Researcher: A leucine sits on a helix at the binding site, a greasy side chain on a surface rich in acidic residues. The target is a DUF600 family protein from Gammaproteobacteria, and the binder is a 122-residue nanobody.

Target sequence: MRTDQEIYNDIGSVLLSIAPENASKVIMRAELSPENDHCKCEFDYINADTGNTDWFSAGAQANGDLFDFLVELRNYFLDNFKSKEKPFWHGCEVTVDVEALKINIEFKYEN

Starting nanobody: QLQLVESGGGLVQPGGSLRLSCAASGFIFRRHEMAWVRQPHGKGLEYIATINPFQNFTWYSDSVKGRFTISRDNAKNTLYLQMNSLKPEDTAMYYCAKTRGARSTPEEIEYKGQGTQVTVSS

Predicted starting complex, target first:
């Protein structure tokens, strides 16, 4: 069905669309519940004018879309790496370089 | 002001080709998924193609797959639709659209332009 790369691109597209106008980089830090029924997401951006990191919040639609994509992504990992007891990863840090249009994802496993 | 201005429509014979352009302004074009939608006379809107900001994923409806190609030039804030092997059933008003979604499936259109007419007729 969908590849992990296609899901990464959709996550990046949402982050890019909600990025503050003066952002050079967007960072999402997400924690996804073991039951796939809740996601805690925090957002920061790098201000292109100052170089400083500032926080921002996403609207309800963007948060919902990101939640759905993260669940889809973890299910992809579970389907391809068969874990019977726990989710493969519980969180991630997603970075989008707004100027270069590049996405990077670092997954968080146990503790 | 957000504007999407379509051009390149016209009258063409079956089997012919047209290239549509859409000039975008009033938003940061390169950050958004864009789409072409069409409306045959007296009918509803039909999504025909989408392209993501990264230009590495496109979606096409079955009715145009293999005949139409969506593309974008982020430096020129321009969306394109190359239409080949045109058929009478492709006759419609064609609109450039800015969409809210990050998926290739139909989603709410955030804004669409005034459109450009394509007529495929002998």

How should I read the comparisons?

Modeller: That leucine is target L16. Numbering runs sequentially along each chain, with no antibody scheme, and every mutation is in the binder. The structures are computed and each verdict on binding is a prediction drawn from them, so nothing here is measured. Each candidate is built on the best design so far, the reference, and compared with it.

Researcher: Binder P53 rests on target S13 and L16, and binder R100 on target Q61. What does P53M+R100K do to the strength of the complex?

Modeller: It is predicted to weaken it, so the reference stays. The candidate cannot be placed reliably on the target, leaving no contacts to explain the loss or apportion it between the mutations.

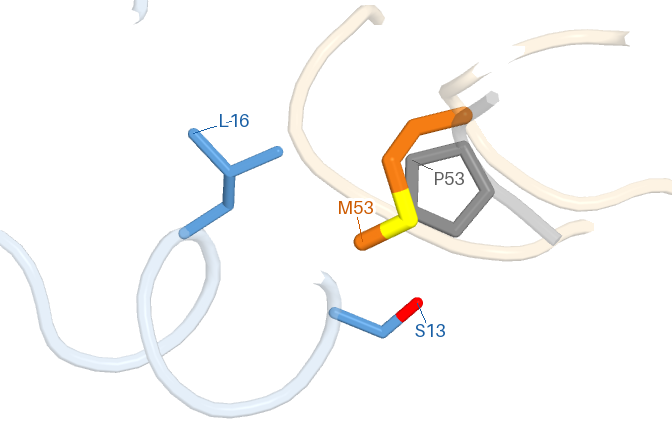
P53M is shown with the old side chain in gray, the new one in orange, and target S13 and L16 in blue. Throughout, dashed lines are the polar contacts of just the one model drawn; the text counts only contacts that most of the models share.

Researcher: Binder F54 lies against target G12, L16 and L101. I only have budget for variants that improve binding. Does F54I qualify?

Modeller: It qualifies; predicted binding rises sharply, and this becomes the reference. Isoleucine keeps target G12 and L16 and reaches N9, K102 and I103. Binder R30 also gains contacts with target E99 and L101, though binder N56 loses its hydrogen bond to target N9. A compact, branched hydrophobe probably fits between helix and strand better than a broad ring.

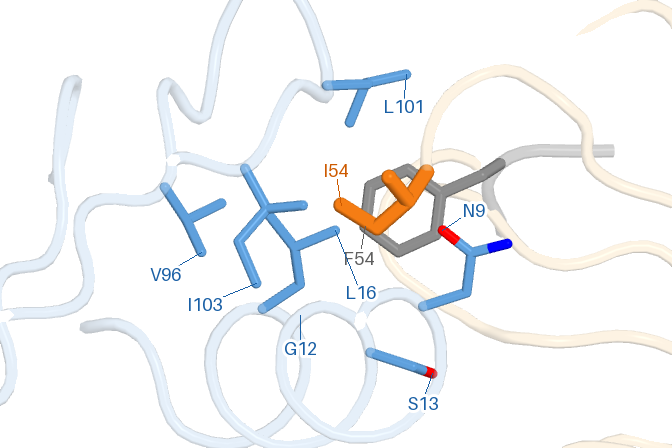
F54I is shown among target N9, G12, L16, L101 and I103.

Researcher: Binder R31 touches target L16 and E21 and hydrogen-bonds to the backbone of A19, P20 and E21, while binder I54 sits as just described. Can R31G+I54F be regarded as beneficial?

Modeller: No, it is predicted to be detrimental. The binder shifts, glycine loses those loop bonds, and phenylalanine settles against target N9, G12, L16, V96 and L101. Undoing F54I could account for the decline, so the effect of glycine itself is unclear.

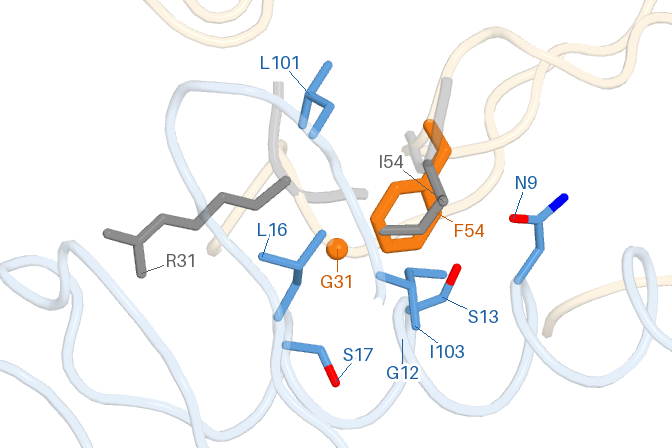
R31G+I54F is shown with target N9, G12, L16, S17 and L101.

Researcher: Binder N52 leans on target N9 and hydrogen-bonds to its backbone. With N52T, would the binder hold on more firmly?

Modeller: No, much less firmly, by prediction. Threonine only grazes target S13, and a new bond from binder Q55 to target N9 does not compensate. Its shorter, branched side chain probably cannot reach the backbone as asparagine's amide does.

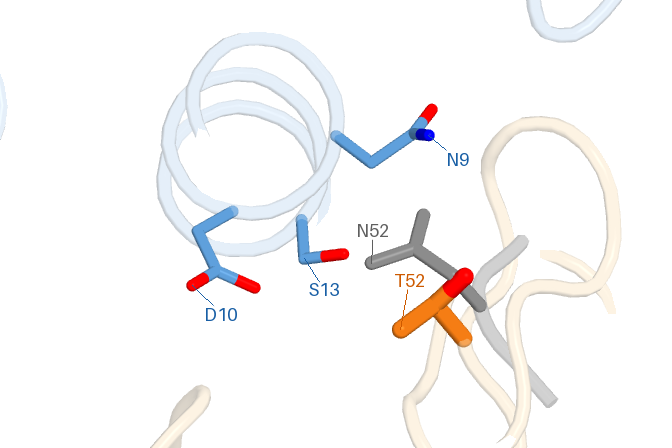
N52T is shown beside target N9, D10 and S13.

Researcher: Binder R100 touches target Q61 and forms a salt bridge with D65. Would R100N be preferred over the reference?

Modeller: No; neither is predicted to bind better, so arginine stays. Asparagine merely brushes target V14, Q61 and D65. The salt bridge seems to add little, perhaps because pairing the charges scarcely repays removing their water.

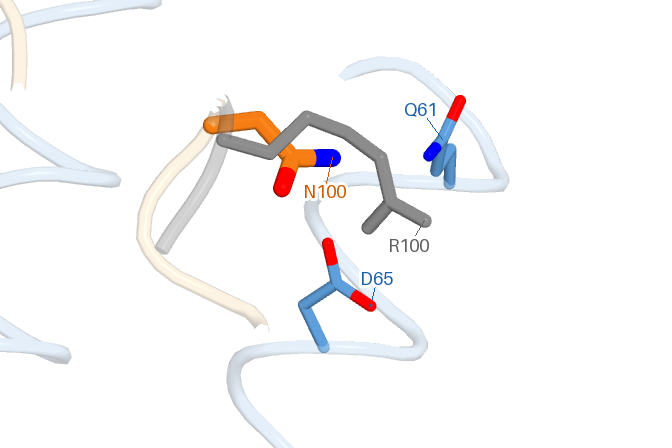
R100N is shown near target Q61 and D65.

Researcher: Binder G101 just skims target D10, and binder S104 has no lasting contact. What does G101A+S104R do to the complex?

Modeller: It strengthens it in the prediction, and both mutations carry forward. Alanine meets target F69, while arginine finds no steady partner. The methyl may add useful packing, and the positive charge may suit this acidic surface from a distance, but their shares cannot be separated.

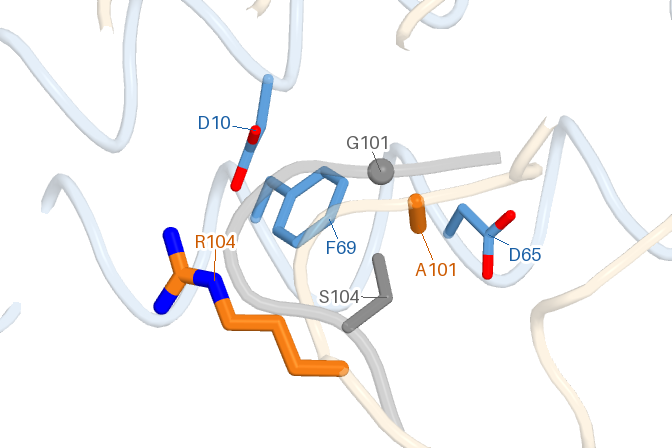
G101A+S104R is shown with target D10, D65 and F69.

Researcher: Binder R31 still lies on target L16 and bonds to the backbone from A19 to E21. Does R31Y earn a place in my budget?

Modeller: It doesn't; predicted binding falls steeply. Tyrosine touches target L16 and V98 but makes none of those bonds, and binder R30 loses its own to target V98 and E99. Arginine's flexible reach and multiple hydrogen-bond donors probably suit that loop in a way a rigid ring cannot.

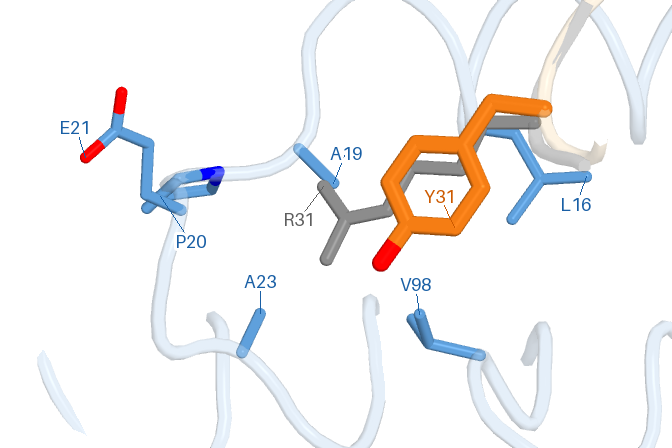
R31Y is shown with target L16, A19, P20, E21 and V98.

Researcher: Binder N52 now bonds to target D10 as well as the N9 backbone, and binder P53 rests on target S13 and L16. Is N52Q+P53H beneficial?

Modeller: No, it is predicted to be highly detrimental. Glutamine bonds to target N9, D10 and the E6 backbone but misses the N9 backbone, while histidine keeps target S13 and loses L16. Placement may matter more than having plenty of hydrogen bonds, although either mutation could be responsible.

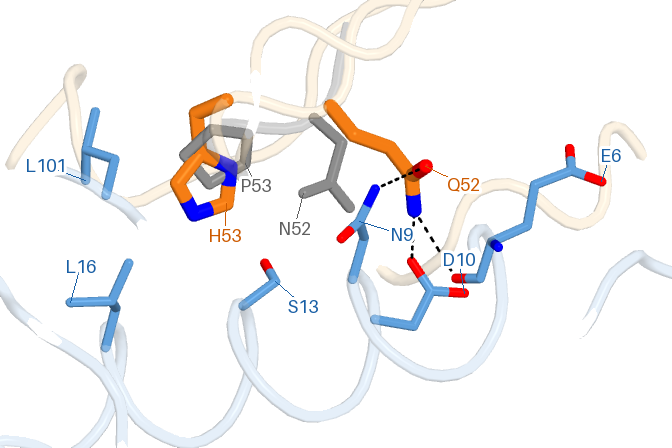
N52Q+P53H is shown with target E6, N9, D10, S13 and L16.

Researcher: Binder R30 bonds to the backbone of target V98 and E99 and lies against E99 and L101. Would R30S give a firmer hold?

Modeller: No, the expected hold is about as firm as before, and the reference stands. Serine retains only a glancing touch on target L101, which suggests that the arginine's contacts bring little net benefit.

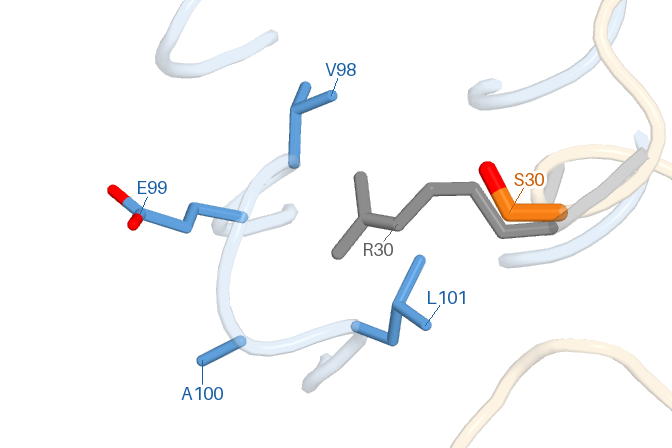
R30S is shown beside target V98, E99 and L101.

Researcher: Binder N52 engages target N9 and D10, and binder R103 forms salt bridges with target D65 and D68. Would N52Y+R103G be preferred?

Modeller: No, the reference is predicted to bind better. Tyrosine contacts target N9 and D10 and bonds to D10, but the N9 backbone bond is gone, and glycine gives up the salt bridges. Either loss could outweigh the gains nearby, including a backbone bond between binder Q55 and target L101.

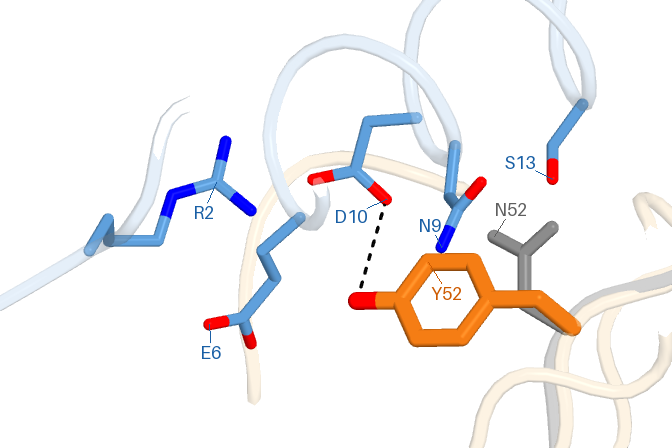
N52Y is shown with target E6, N9, D10 and S13.

Researcher: With binder N52 bonded to target N9 and D10, and binder R100 resting on target Q61, does N52D+R100L qualify for the budget?

Modeller: It doesn't; computed binding drops a long way. Leucine still touches target Q61, but aspartate loses the hydrogen bonds and puts a negative charge beside target D10. Trading a donor for a repelling charge is the likelier cause, though the pair does not isolate it.

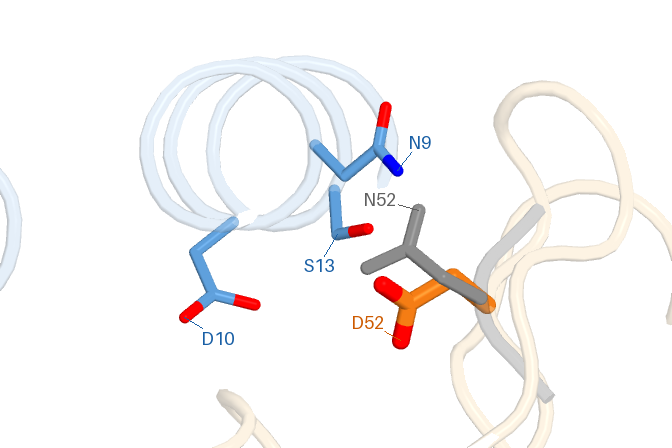
N52D is shown near target N9, D10 and S13.

Researcher: Binder F57 lies across target E6 and N9. Can F57V be considered beneficial?

Modeller: No, it is detrimental to modelled binding. Valine loses target E6 and hardly reaches N9. It is probably too short to replace the ring's packing, and it has no polar group to offer instead.

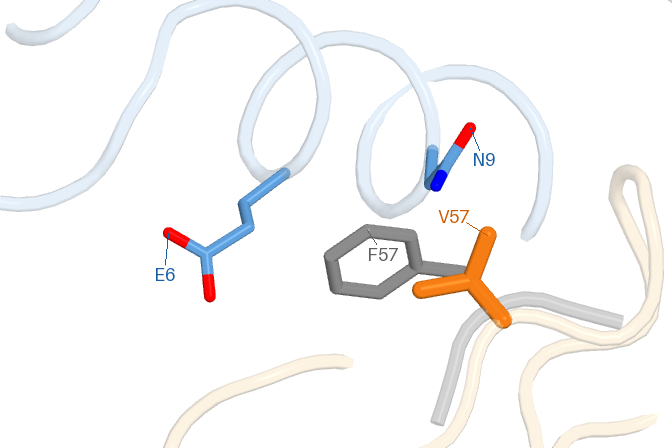
F57V is shown beside target E6 and N9.

Researcher: Binder A102 only brushes target D10, and binder E108 has no stable partner on the target. Would A102G+E108G hold on more firmly?

Modeller: Yes, more firmly in the prediction, and it becomes the reference. Binder G102 grazes target D10 and F69, and binder G108 makes no steady contact. Nearby, binder R100 gains a hydrogen bond to target Q61, and binder A101 settles on target D10. A more pliable loop or less negative charge might help, but the mutated residues' own contacts do not explain the gain.

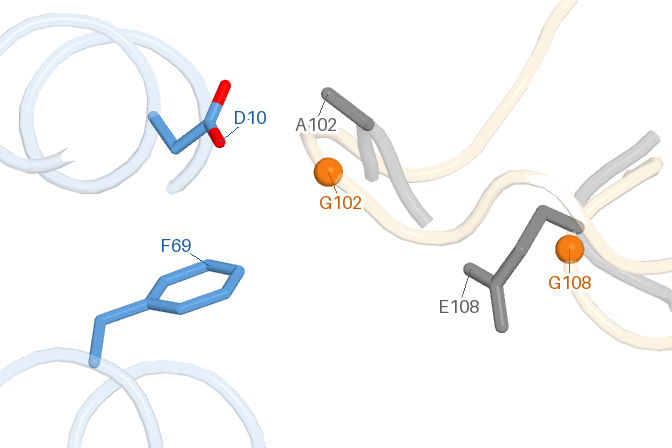
A102G+E108G is shown with target D10 and F69.

Researcher: Binder F57 still covers target E6 and N9. Would F57D be preferred over the reference?

Modeller: No; predicted binding is about equal, so phenylalanine stays. Aspartate hydrogen-bonds to target N9 while sitting near the like charge of E6. Set beside valine, this suggests that a real contact with target N9 matters, whether through packing or a hydrogen bond.

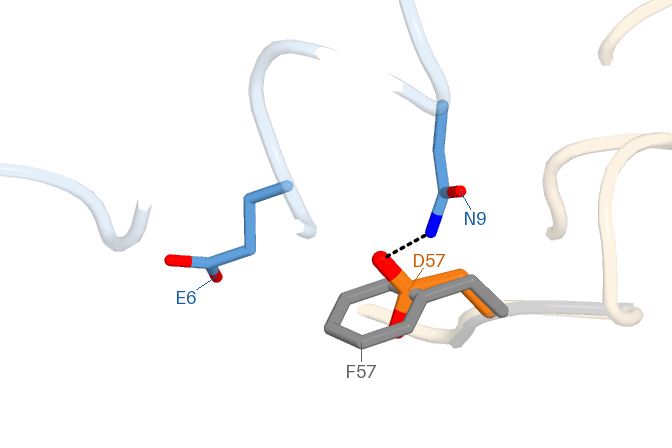
F57D is shown beside target E6 and N9.

Researcher: Binder R30 continues to bond to the backbone of target V98 and E99 and to touch L101. What does R30N do to the complex?

Modeller: Nothing notable to its predicted strength, and the mutation is not kept. Asparagine has only faint contact with target L101. As with serine, those backbone bonds appear dispensable.

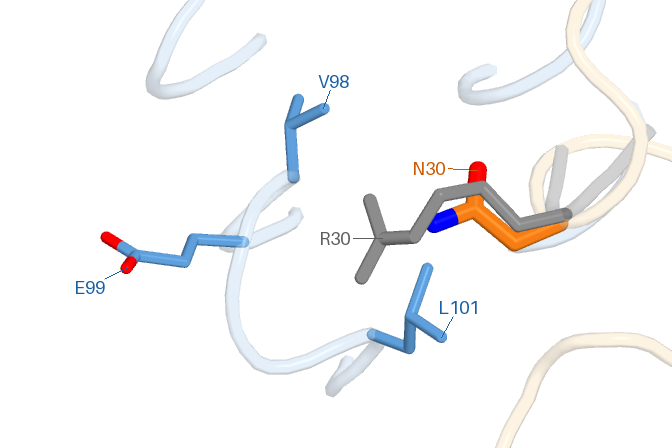
R30N is shown near target V98, E99 and L101.

Researcher: Binder H32 sits against target S17. Is H32Y worth my budget?

Modeller: It isn't; predicted binding is flat. Tyrosine keeps the contact and adds a bond to the backbone of target S17. However, binder R31 loses its packing against target E21, and binder R100 its bond to target Q61, so the changes may cancel.

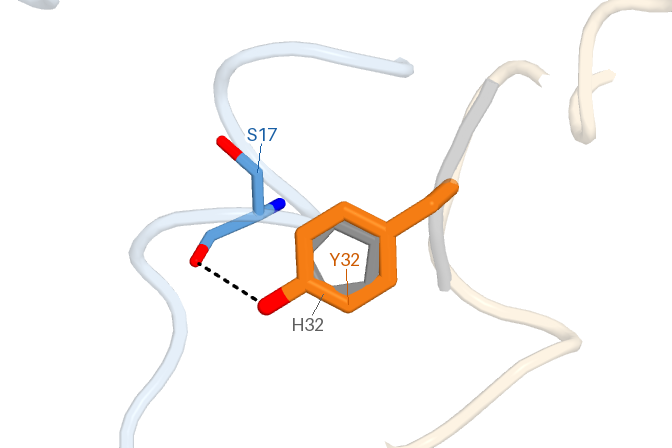
H32Y is shown next to target S17.

Researcher: Binder P53 rests on target S13 and L16, while binder R100 bonds to target Q61 and pairs with D65. Is P53Q+R100K beneficial?

Modeller: No, it is predicted to be severely detrimental. Glutamine keeps both contacts and adds hydrogen bonds to target S13, while lysine keeps only the packing on target Q61. Meanwhile, binder N52 loses its hold on target N9. Proline may shape the loop that positions that asparagine. The tolerated R100N also casts suspicion on replacing proline, but neither mutation appears alone.

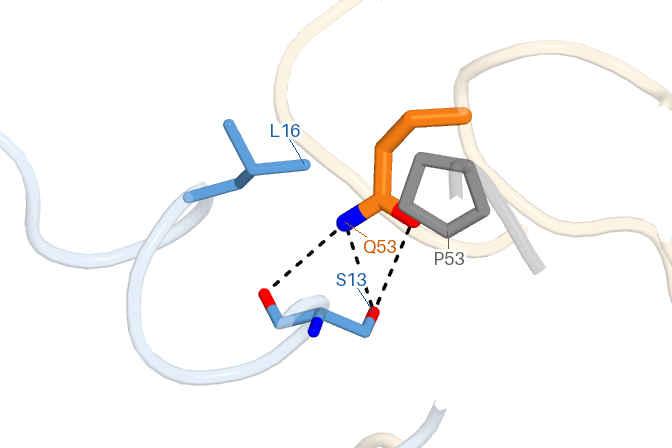
P53Q is shown with target S13 and L16.

Researcher: Which design comes out best overall?

Modeller: The one carrying F54I+G101A+A102G+S104R+E108G. It is predicted to bind far better than the start, and its interface is modelled with confidence.

Final nanobody: QLQLVESGGGLVQPGGSLRLSCAASGFIFRRHEMAWVRQPHGKGLEYIATINPIQNFTWYSDSVKGRFTISRDNAKNTLYLQMNSLKPEDTAMYYCAKTRAGRRTPEGIEYKGQGTQVTVSS

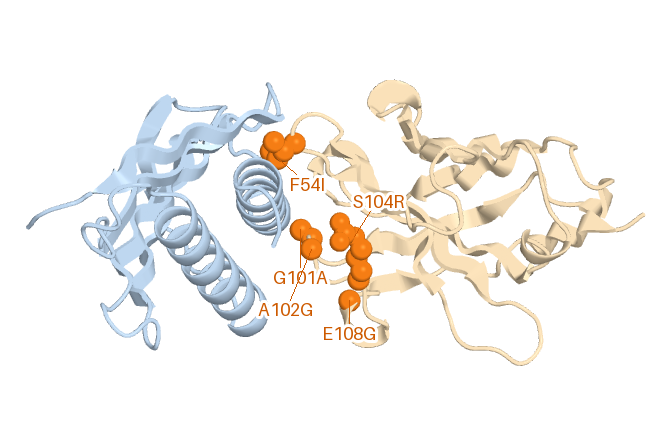
The whole final complex is shown with the target in pale blue, the binder in pale orange, and side chains that differ from the start as orange spheres.

Researcher: What does this target want from a binder?

Modeller: The predictions favor a close fit along the target helix from N9 to L16. On the binder, that means a compact hydrophobe, isoleucine, at 54 and asparagine at 52, bonding to target D10 and the N9 backbone. They also favor arginine at binder 31, reaching the target backbone from A19 to E21. Binder 57 appears to need contact with target N9, which phenylalanine or aspartate supplies.

On the weaker evidence of paired mutations, they favor keeping binder P53 and keeping binder R103 facing target D65 and D68, along with alanine at binder 101, glycine at 102, and a more positive charge across 104 and 108. Binder 30, 32 and 100 tolerate the single replacements tried. The changes to avoid in the binder are phenylalanine at 54, tyrosine at 31, valine at 57 and threonine at 52, and probably anything else at 52 that gives up the backbone bond or sets an acid beside target D10.